# Nanobody side chains at the surface of Exosporium protein C

The target is Exosporium protein C, or possibly one domain of it, and the binder is a nanobody of 115 residues.

Target sequence: MVRILDKSAVQSLSRFNPAKSFTIRRSPQKSGIATIAIRIPVNSQPNRVDLIASVGVRGVKGIGQVRFRVFRGNTEIFNTQQGIESTGSEQNYIVTFQAEDRNVKAGTHSYTVTAENRTANTRVDVVGPISFSGLAVKTRN

Starting nanobody: EVQLVESGGGLVQAGESLRLSCAASGSRYGIFEMGWYRQPPGKQREGVAAINIFGNTNYAESVKGRFAISKANAKNTVYLQMNSLRPEDTAVYYCKVEELGRDYWGQGTQVTVSS

Numbering runs sequentially along each chain and follows no antibody scheme. All structures and binding effects here are computed predictions, not experimental findings.

The site spans target strands that include Ser12, Ser31 to Thr35, Phe71, Thr112 and Thr114, with loops bearing Lys20, Phe22, Arg25, Lys30 and Asn74. The nanobody meets it with three binding loops: Tyr29, Phe32 and Glu33 in CDR1, Ile53 and Phe54 in CDR2, and Glu98 and Leu100 in CDR3. Each trial alters the best design so far, initially the starting nanobody, and is compared with it. Swaps always name nanobody residues.

## The CDR3 tip and other loop positions

What happens with Leu100 to Phe and Gly101 to Arg? Predicted affinity is far lower, and the pair is dropped. Leu100 rested against target Ser12 and Phe22, with Gly101 grazing Phe22, but the variant has no reliable binding pose.

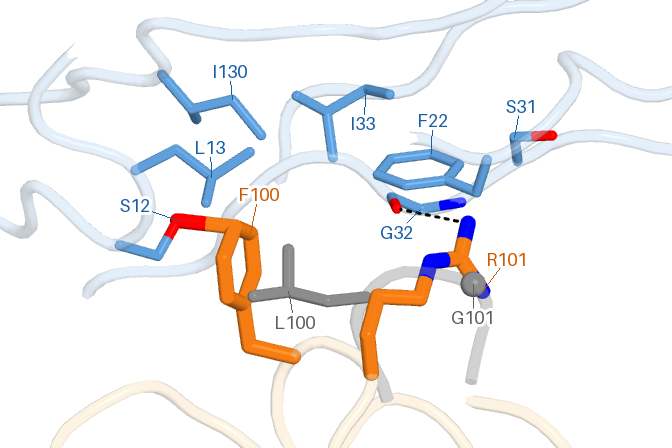
Leu100 to Phe and Gly101 to Arg near target Ser12, Phe22 and Ile33, with old side chains gray, new ones orange and target residues blue. Only one of the repeated predictions is pictured each time, with dashes for its possible hydrogen bonds; the text goes by what most predictions agree on, which may be fewer bonds.

How does Leu100 to Phe fare alone? It is expected to help, and is kept. The ring leaves target Ser12 and Phe22 to lie across Gly32, Ile33, Ala34, Thr35 and Thr112. This broader packing probably outweighs the loss of a backbone hydrogen bond between nanobody Phe54 and target Asn74. The comparison also points to Arg101 as the previous trial's problem.

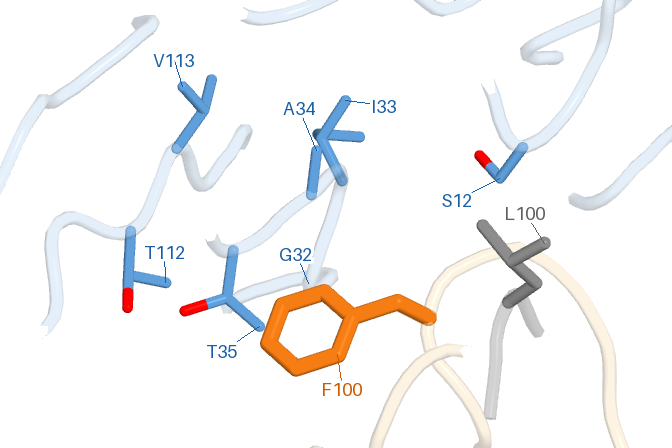
Leu100 to Phe beside target Gly32 to Thr35 and Thr112.

What about Asn58 to Gly with Phe100 to Leu? This is a much poorer predicted binder, and Phe100 stays. Asn58, in CDR2, only brushed target Gln29, yet no dependable pose remains. Since the starting design docked with Leu100, the glycine may add harm, perhaps by loosening the backbone.

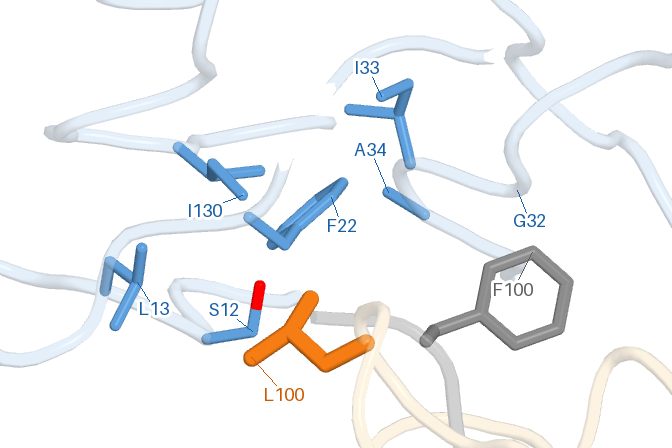
Phe100 to Leu near target Ser12, Phe22 and Ile33.

What follows from Phe32 to Gln and Gly101 to Leu? The pair is expected to hurt greatly and is discarded. Phe32 covered target Lys30, Ser31, Gly32 and Thr114, while Gly101 lay lightly against Lys20, Phe22, Gly32 and Ile33. The variant cannot be placed with confidence, and either lost ring packing or crowding could be responsible.

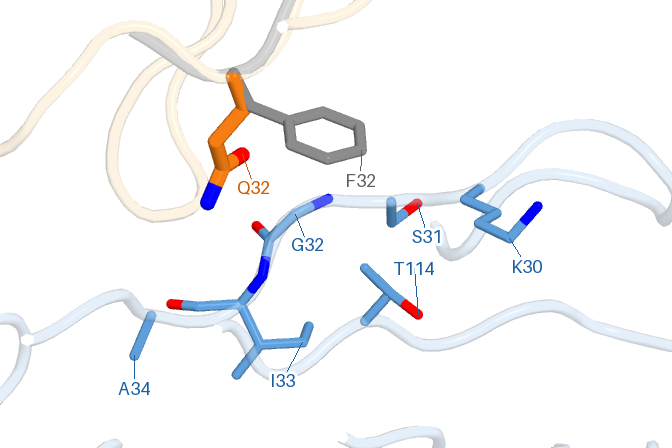
Phe32 to Gln, overlaid on the earlier pose, with target Lys30 to Ala34 and Thr114.

## Where CDR1 and CDR3 meet the target strands

What does Tyr29 to Arg do? Predicted affinity is about the same, so Tyr29 remains. Tyrosine lay against target Val10 and Ser12, whereas arginine keeps only Ser12. The Val10 contact seems to contribute little.

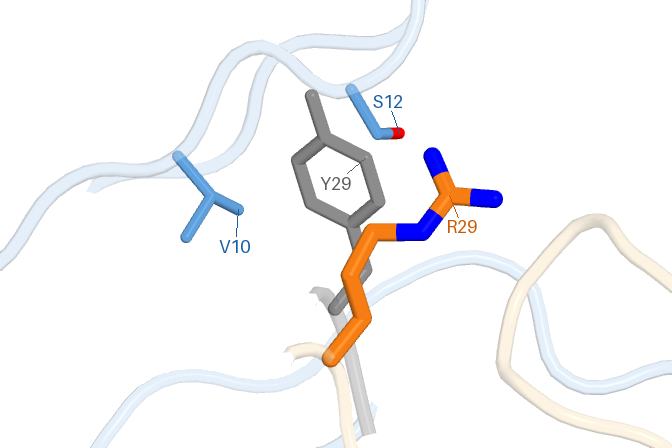
Tyr29 to Arg beside target Val10 and Ser12.

How do Phe100 to Leu and Gly101 to Asn fare together? They make a far poorer predicted binder, with no trustworthy pose, and are set aside. The ring over target Gly32 to Thr35 is gone, but the variant differs from the starting design only by Asn101. Even a modest side chain there may crowd the target or disturb a turn that needs glycine's flexibility.

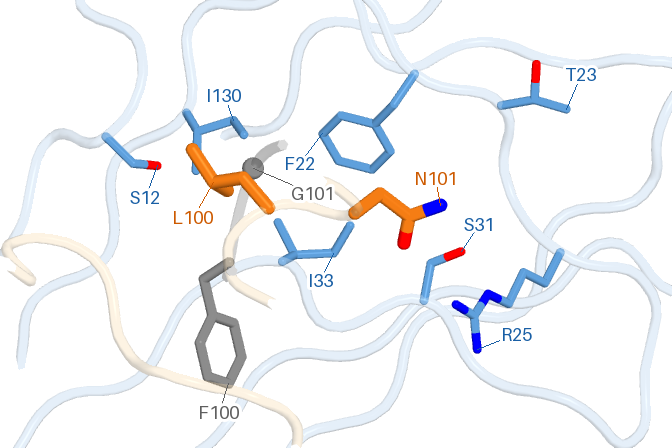
Phe100 to Leu and Gly101 to Asn near target Ser12, Phe22 and Ile33.

What is the effect of Glu98 to Tyr with Phe100 to Thr? Predicted affinity is lower, and neither is retained. Position 98 trades a salt bridge with target Arg25 for packing and a hydrogen bond to the Gly32 backbone, and nanobody Phe32 gains target Thr112. Thr100, however, only skims target Ser12 and Gly32 to Ala34. The new contacts may not repay what is lost, though the two swaps cannot be separated.

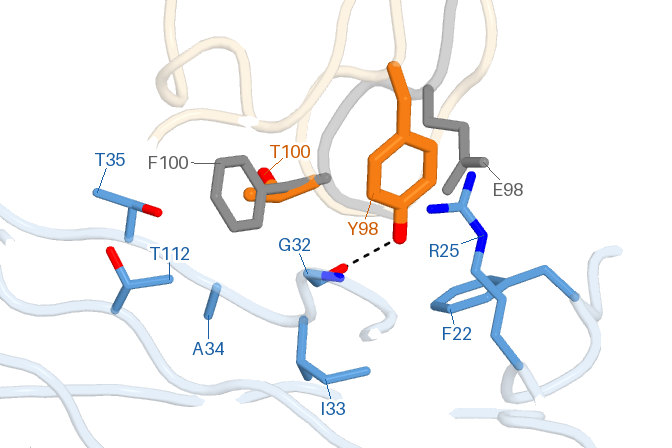
Glu98 to Tyr and Phe100 to Thr near target Arg25 and Gly32 to Thr35.

## Around the target's Lys30 and Arg25

What happens with Phe54 to Leu and Asn56 to Asp? They are expected to help, and both are carried forward. Phe54 met target Phe71, Asn74 and Thr114; leucine settles against Lys30 and Phe71. Asn56 hardly reached that lysine, but aspartate forms a salt bridge with it. Nanobody Arg102 also ceases to sit close to the like-charged target Lys20. Greasy contact with the lysine's stem and a negative charge at its tip plausibly complement each other, but neither swap earns the credit alone.

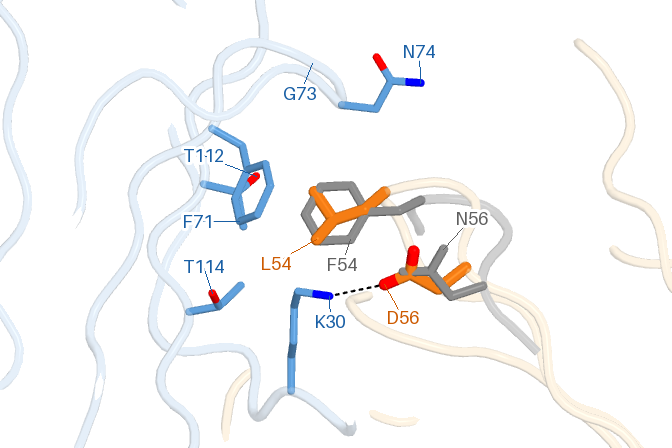
Phe54 to Leu and Asn56 to Asp near target Lys30, Phe71 and Asn74.

What comes of Glu98 to Asp and Glu99 to Asp? The result is a better predicted binder and becomes the best design so far. Both side chains keep their charge but shorten by one carbon. Position 98 loses its salt bridge to target Arg25, and position 99 has no lasting target contact before or after. The contacts do not explain the gain.

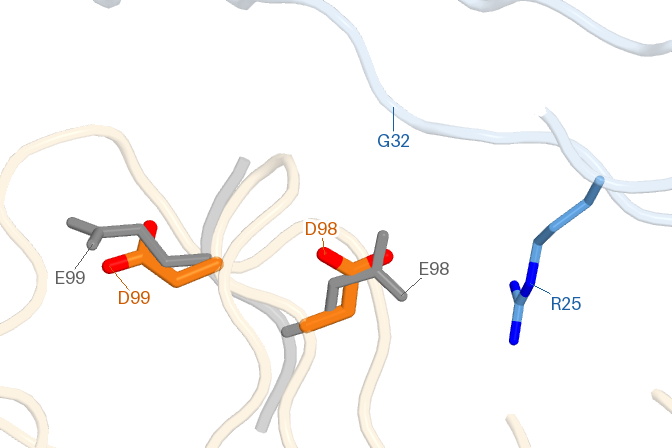
Glu98 to Asp and Glu99 to Asp with target Arg25 and Gly32.

## Beside the target's Ser12

How does Tyr29 to Phe fare with Gly101 to Met? Predicted affinity falls steeply, so the pair is dropped. Phe29 keeps target Ser12 but loses Val10. Gly101 lightly touched target Phe22 and Gly32, while methionine presses against Ser12 and Leu13. Since arginine at 29 lost Val10 harmlessly, the methionine is the likelier cause, though this trial does not isolate it.

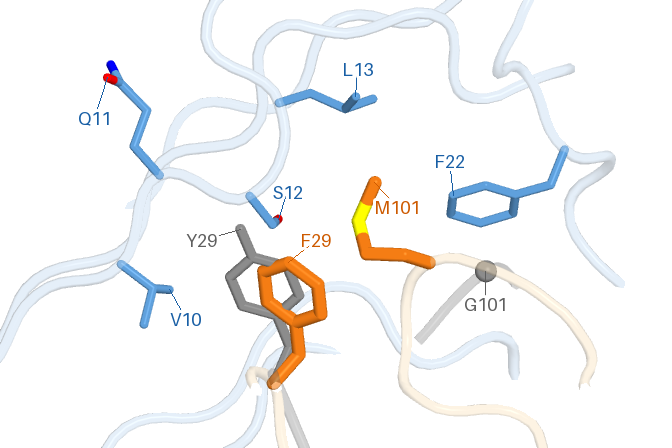
Tyr29 to Phe and Gly101 to Met near target Val10 to Leu13 and Phe22.

What does Tyr29 to Arg do in the current design? Predicted binding is essentially unchanged, and tyrosine stays. Arginine gives up target Val10, still lies against Ser12 and now hydrogen bonds to its backbone. An added hydrogen bond need not help, perhaps because it replaces one with water.

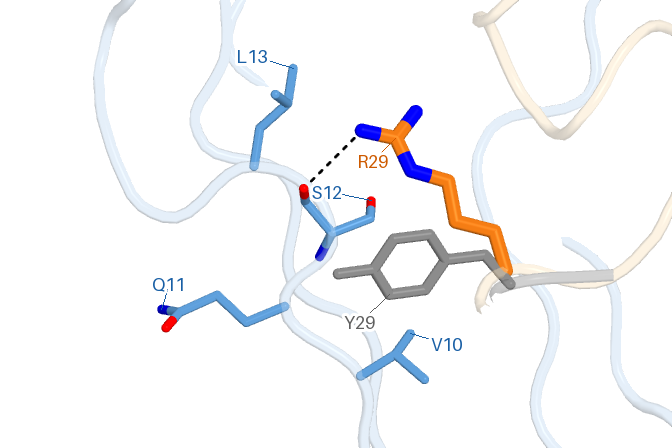
Tyr29 to Arg beside target Val10 to Leu13.

## The central contacts of the three loops

What about Leu54 to Thr with Phe100 to Gly? The pair is expected to hurt badly and is not kept. Both swaps remove hydrophobic surface, one from target Lys30 and Phe71, the other from Gly32 to Thr35 and Thr112. No convincing pose survives, and the blame cannot be divided.

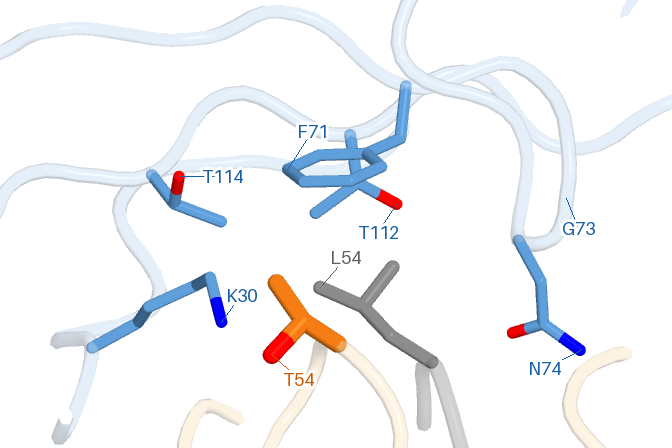
Leu54 to Thr near target Lys30, Phe71 and Thr112.

What is the effect of Leu54 to Lys? It gives a much poorer predicted binder, and leucine remains. The packing against target Lys30 and Phe71 gives way to an uncertain pose. A positive charge probably repels that lysine and sits poorly against the aromatic patch.

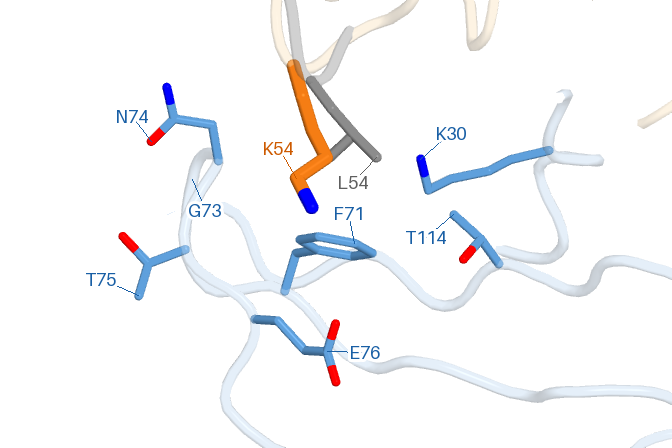
Leu54 to Lys, overlaid on the earlier pose, with target Lys30, Phe71 and Asn74.

How do Phe100 to Met and Gly101 to Ser fare? Predicted affinity is far lower, and both are discarded. Flexible methionine replaces the flat ring over target Gly32 to Thr35, while serine adds a side chain near Phe22 and Gly32. Either could explain why the variant finds no reliable pose.

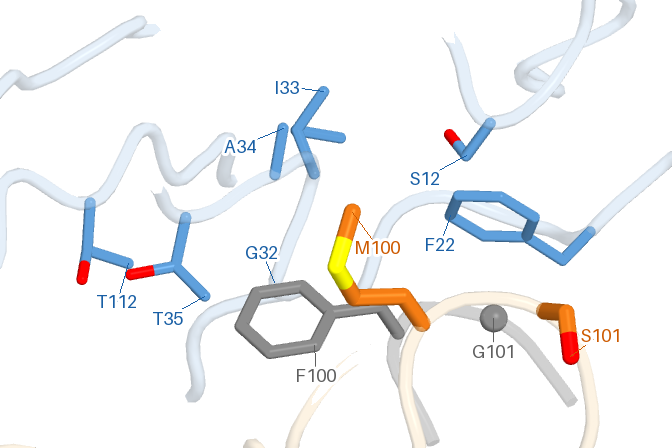
Phe100 to Met and Gly101 to Ser, overlaid on the earlier pose, with target Phe22 and Gly32 to Thr35.

What happens with Phe32 to Gly? This swap is expected to hurt severely, so Phe32 stays. Without the ring against target Lys30, Ser31, Gly32 and Thr114, the nanobody has no clear placement. Made alone, the change suggests that this ring is an anchor.

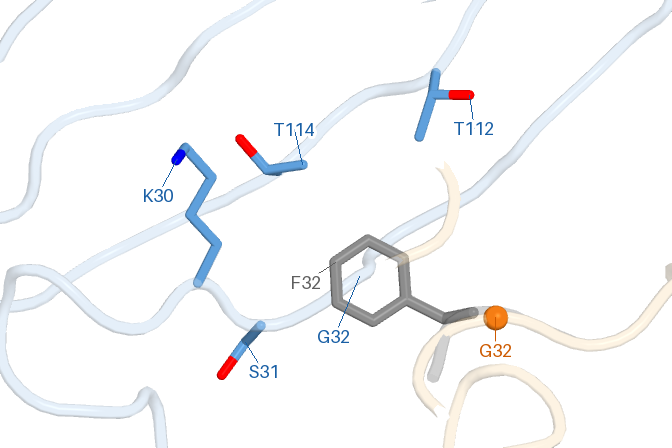
Phe32 to Gly, overlaid on the earlier pose, with target Lys30 to Gly32 and Thr114.

What does Phe100 to Leu do by itself? Predicted affinity is lower, and phenylalanine is retained. Leucine turns toward target Ser12 and Phe22, keeping only Ile33 of the ring's partners. Nanobody Arg102 gains packing and a hydrogen bond to the backbone of target Lys20, apparently too little to compensate.

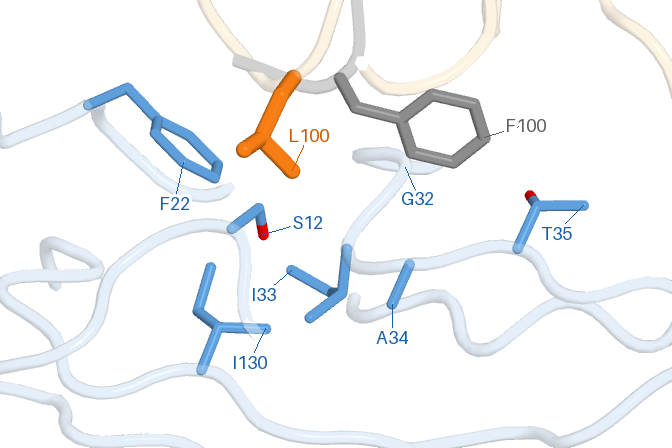
Phe100 to Leu with target Ser12, Phe22 and Gly32 to Thr35.

How about Leu54 to Ile? Predicted affinity stays about level, so Leu54 is kept. Isoleucine preserves the contacts with target Lys30 and Phe71, and both it and nanobody Phe32 reach target Thr112. The patch seems to accept either branched hydrocarbon.

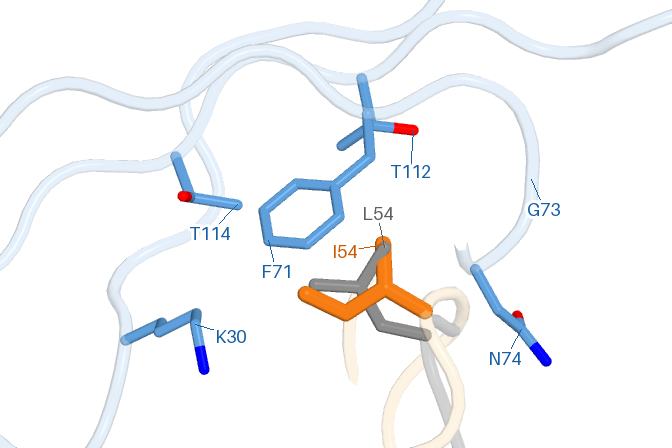
Leu54 to Ile near target Lys30, Phe71 and Thr112.

What follows from Tyr29 to Trp with Leu54 to His? The variant is a poorer predicted binder and is set aside. Tryptophan leaves target Val10 and Ser12 and merely grazes Thr35. Histidine lies against target Phe71 and Asn74 and hydrogen bonds to Lys30 and the Gly73 backbone. Losing Ser12 or placing a polar ring at 54 could each be costly.

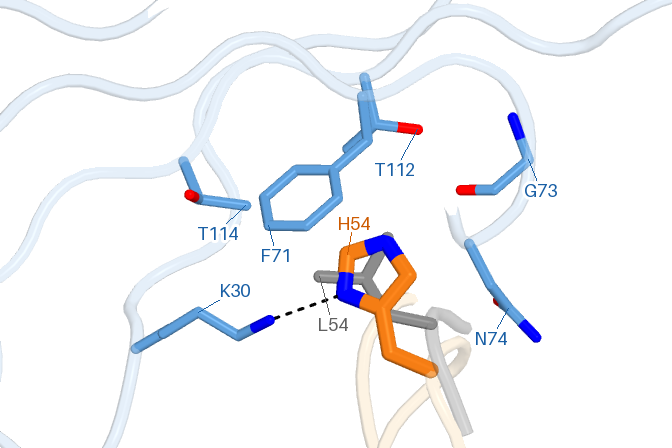
Leu54 to His near target Lys30, Phe71, Gly73 and Asn74.

## What this target wants from a binder

The best design overall carries Phe54 to Leu, Asn56 to Asp, Glu98 to Asp, Glu99 to Asp and Leu100 to Phe. Its predicted affinity is far higher than the start's, and its interface is modelled with confidence.

Final nanobody: EVQLVESGGGLVQAGESLRLSCAASGSRYGIFEMGWYRQPPGKQREGVAAINILGDTNYAESVKGRFAISKANAKNTVYLQMNSLRPEDTAVYYCKVDDFGRDYWGQGTQVTVSS

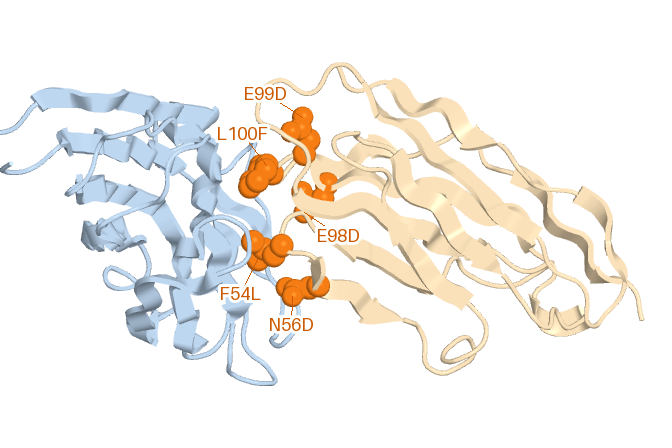
The whole final complex, with the target pale blue, the nanobody pale orange and side chains that differ from the start as orange spheres.

The predictions favor two aromatic anchors on the nanobody: Phe32 over target Lys30 to Gly32 and Thr114, and Phe100 over target Gly32 to Thr35 and Thr112. Flat rings probably suit this stretch because its small side chains let them lie close. Position 54 does well with leucine or isoleucine against target Lys30 and Phe71.

Acidic partners suit the nearby positive charges, with nanobody Asp56 meeting target Lys30 and Glu33 meeting target Arg25. Aspartates at 98 and 99 are favored as a pair, for no evident contact reason. Position 29 accepts tyrosine or arginine beside target Ser12.

The predictions argue against removing either ring, putting a positive charge at 54, or replacing Gly101, since every variant with a side chain there fared far worse. Replacing Asn58 with glycine also looks risky. Nanobody Lys96 and Arg102 end up near the like-charged target Arg25 and Lys20, respectively, and whether changing them would help is untested.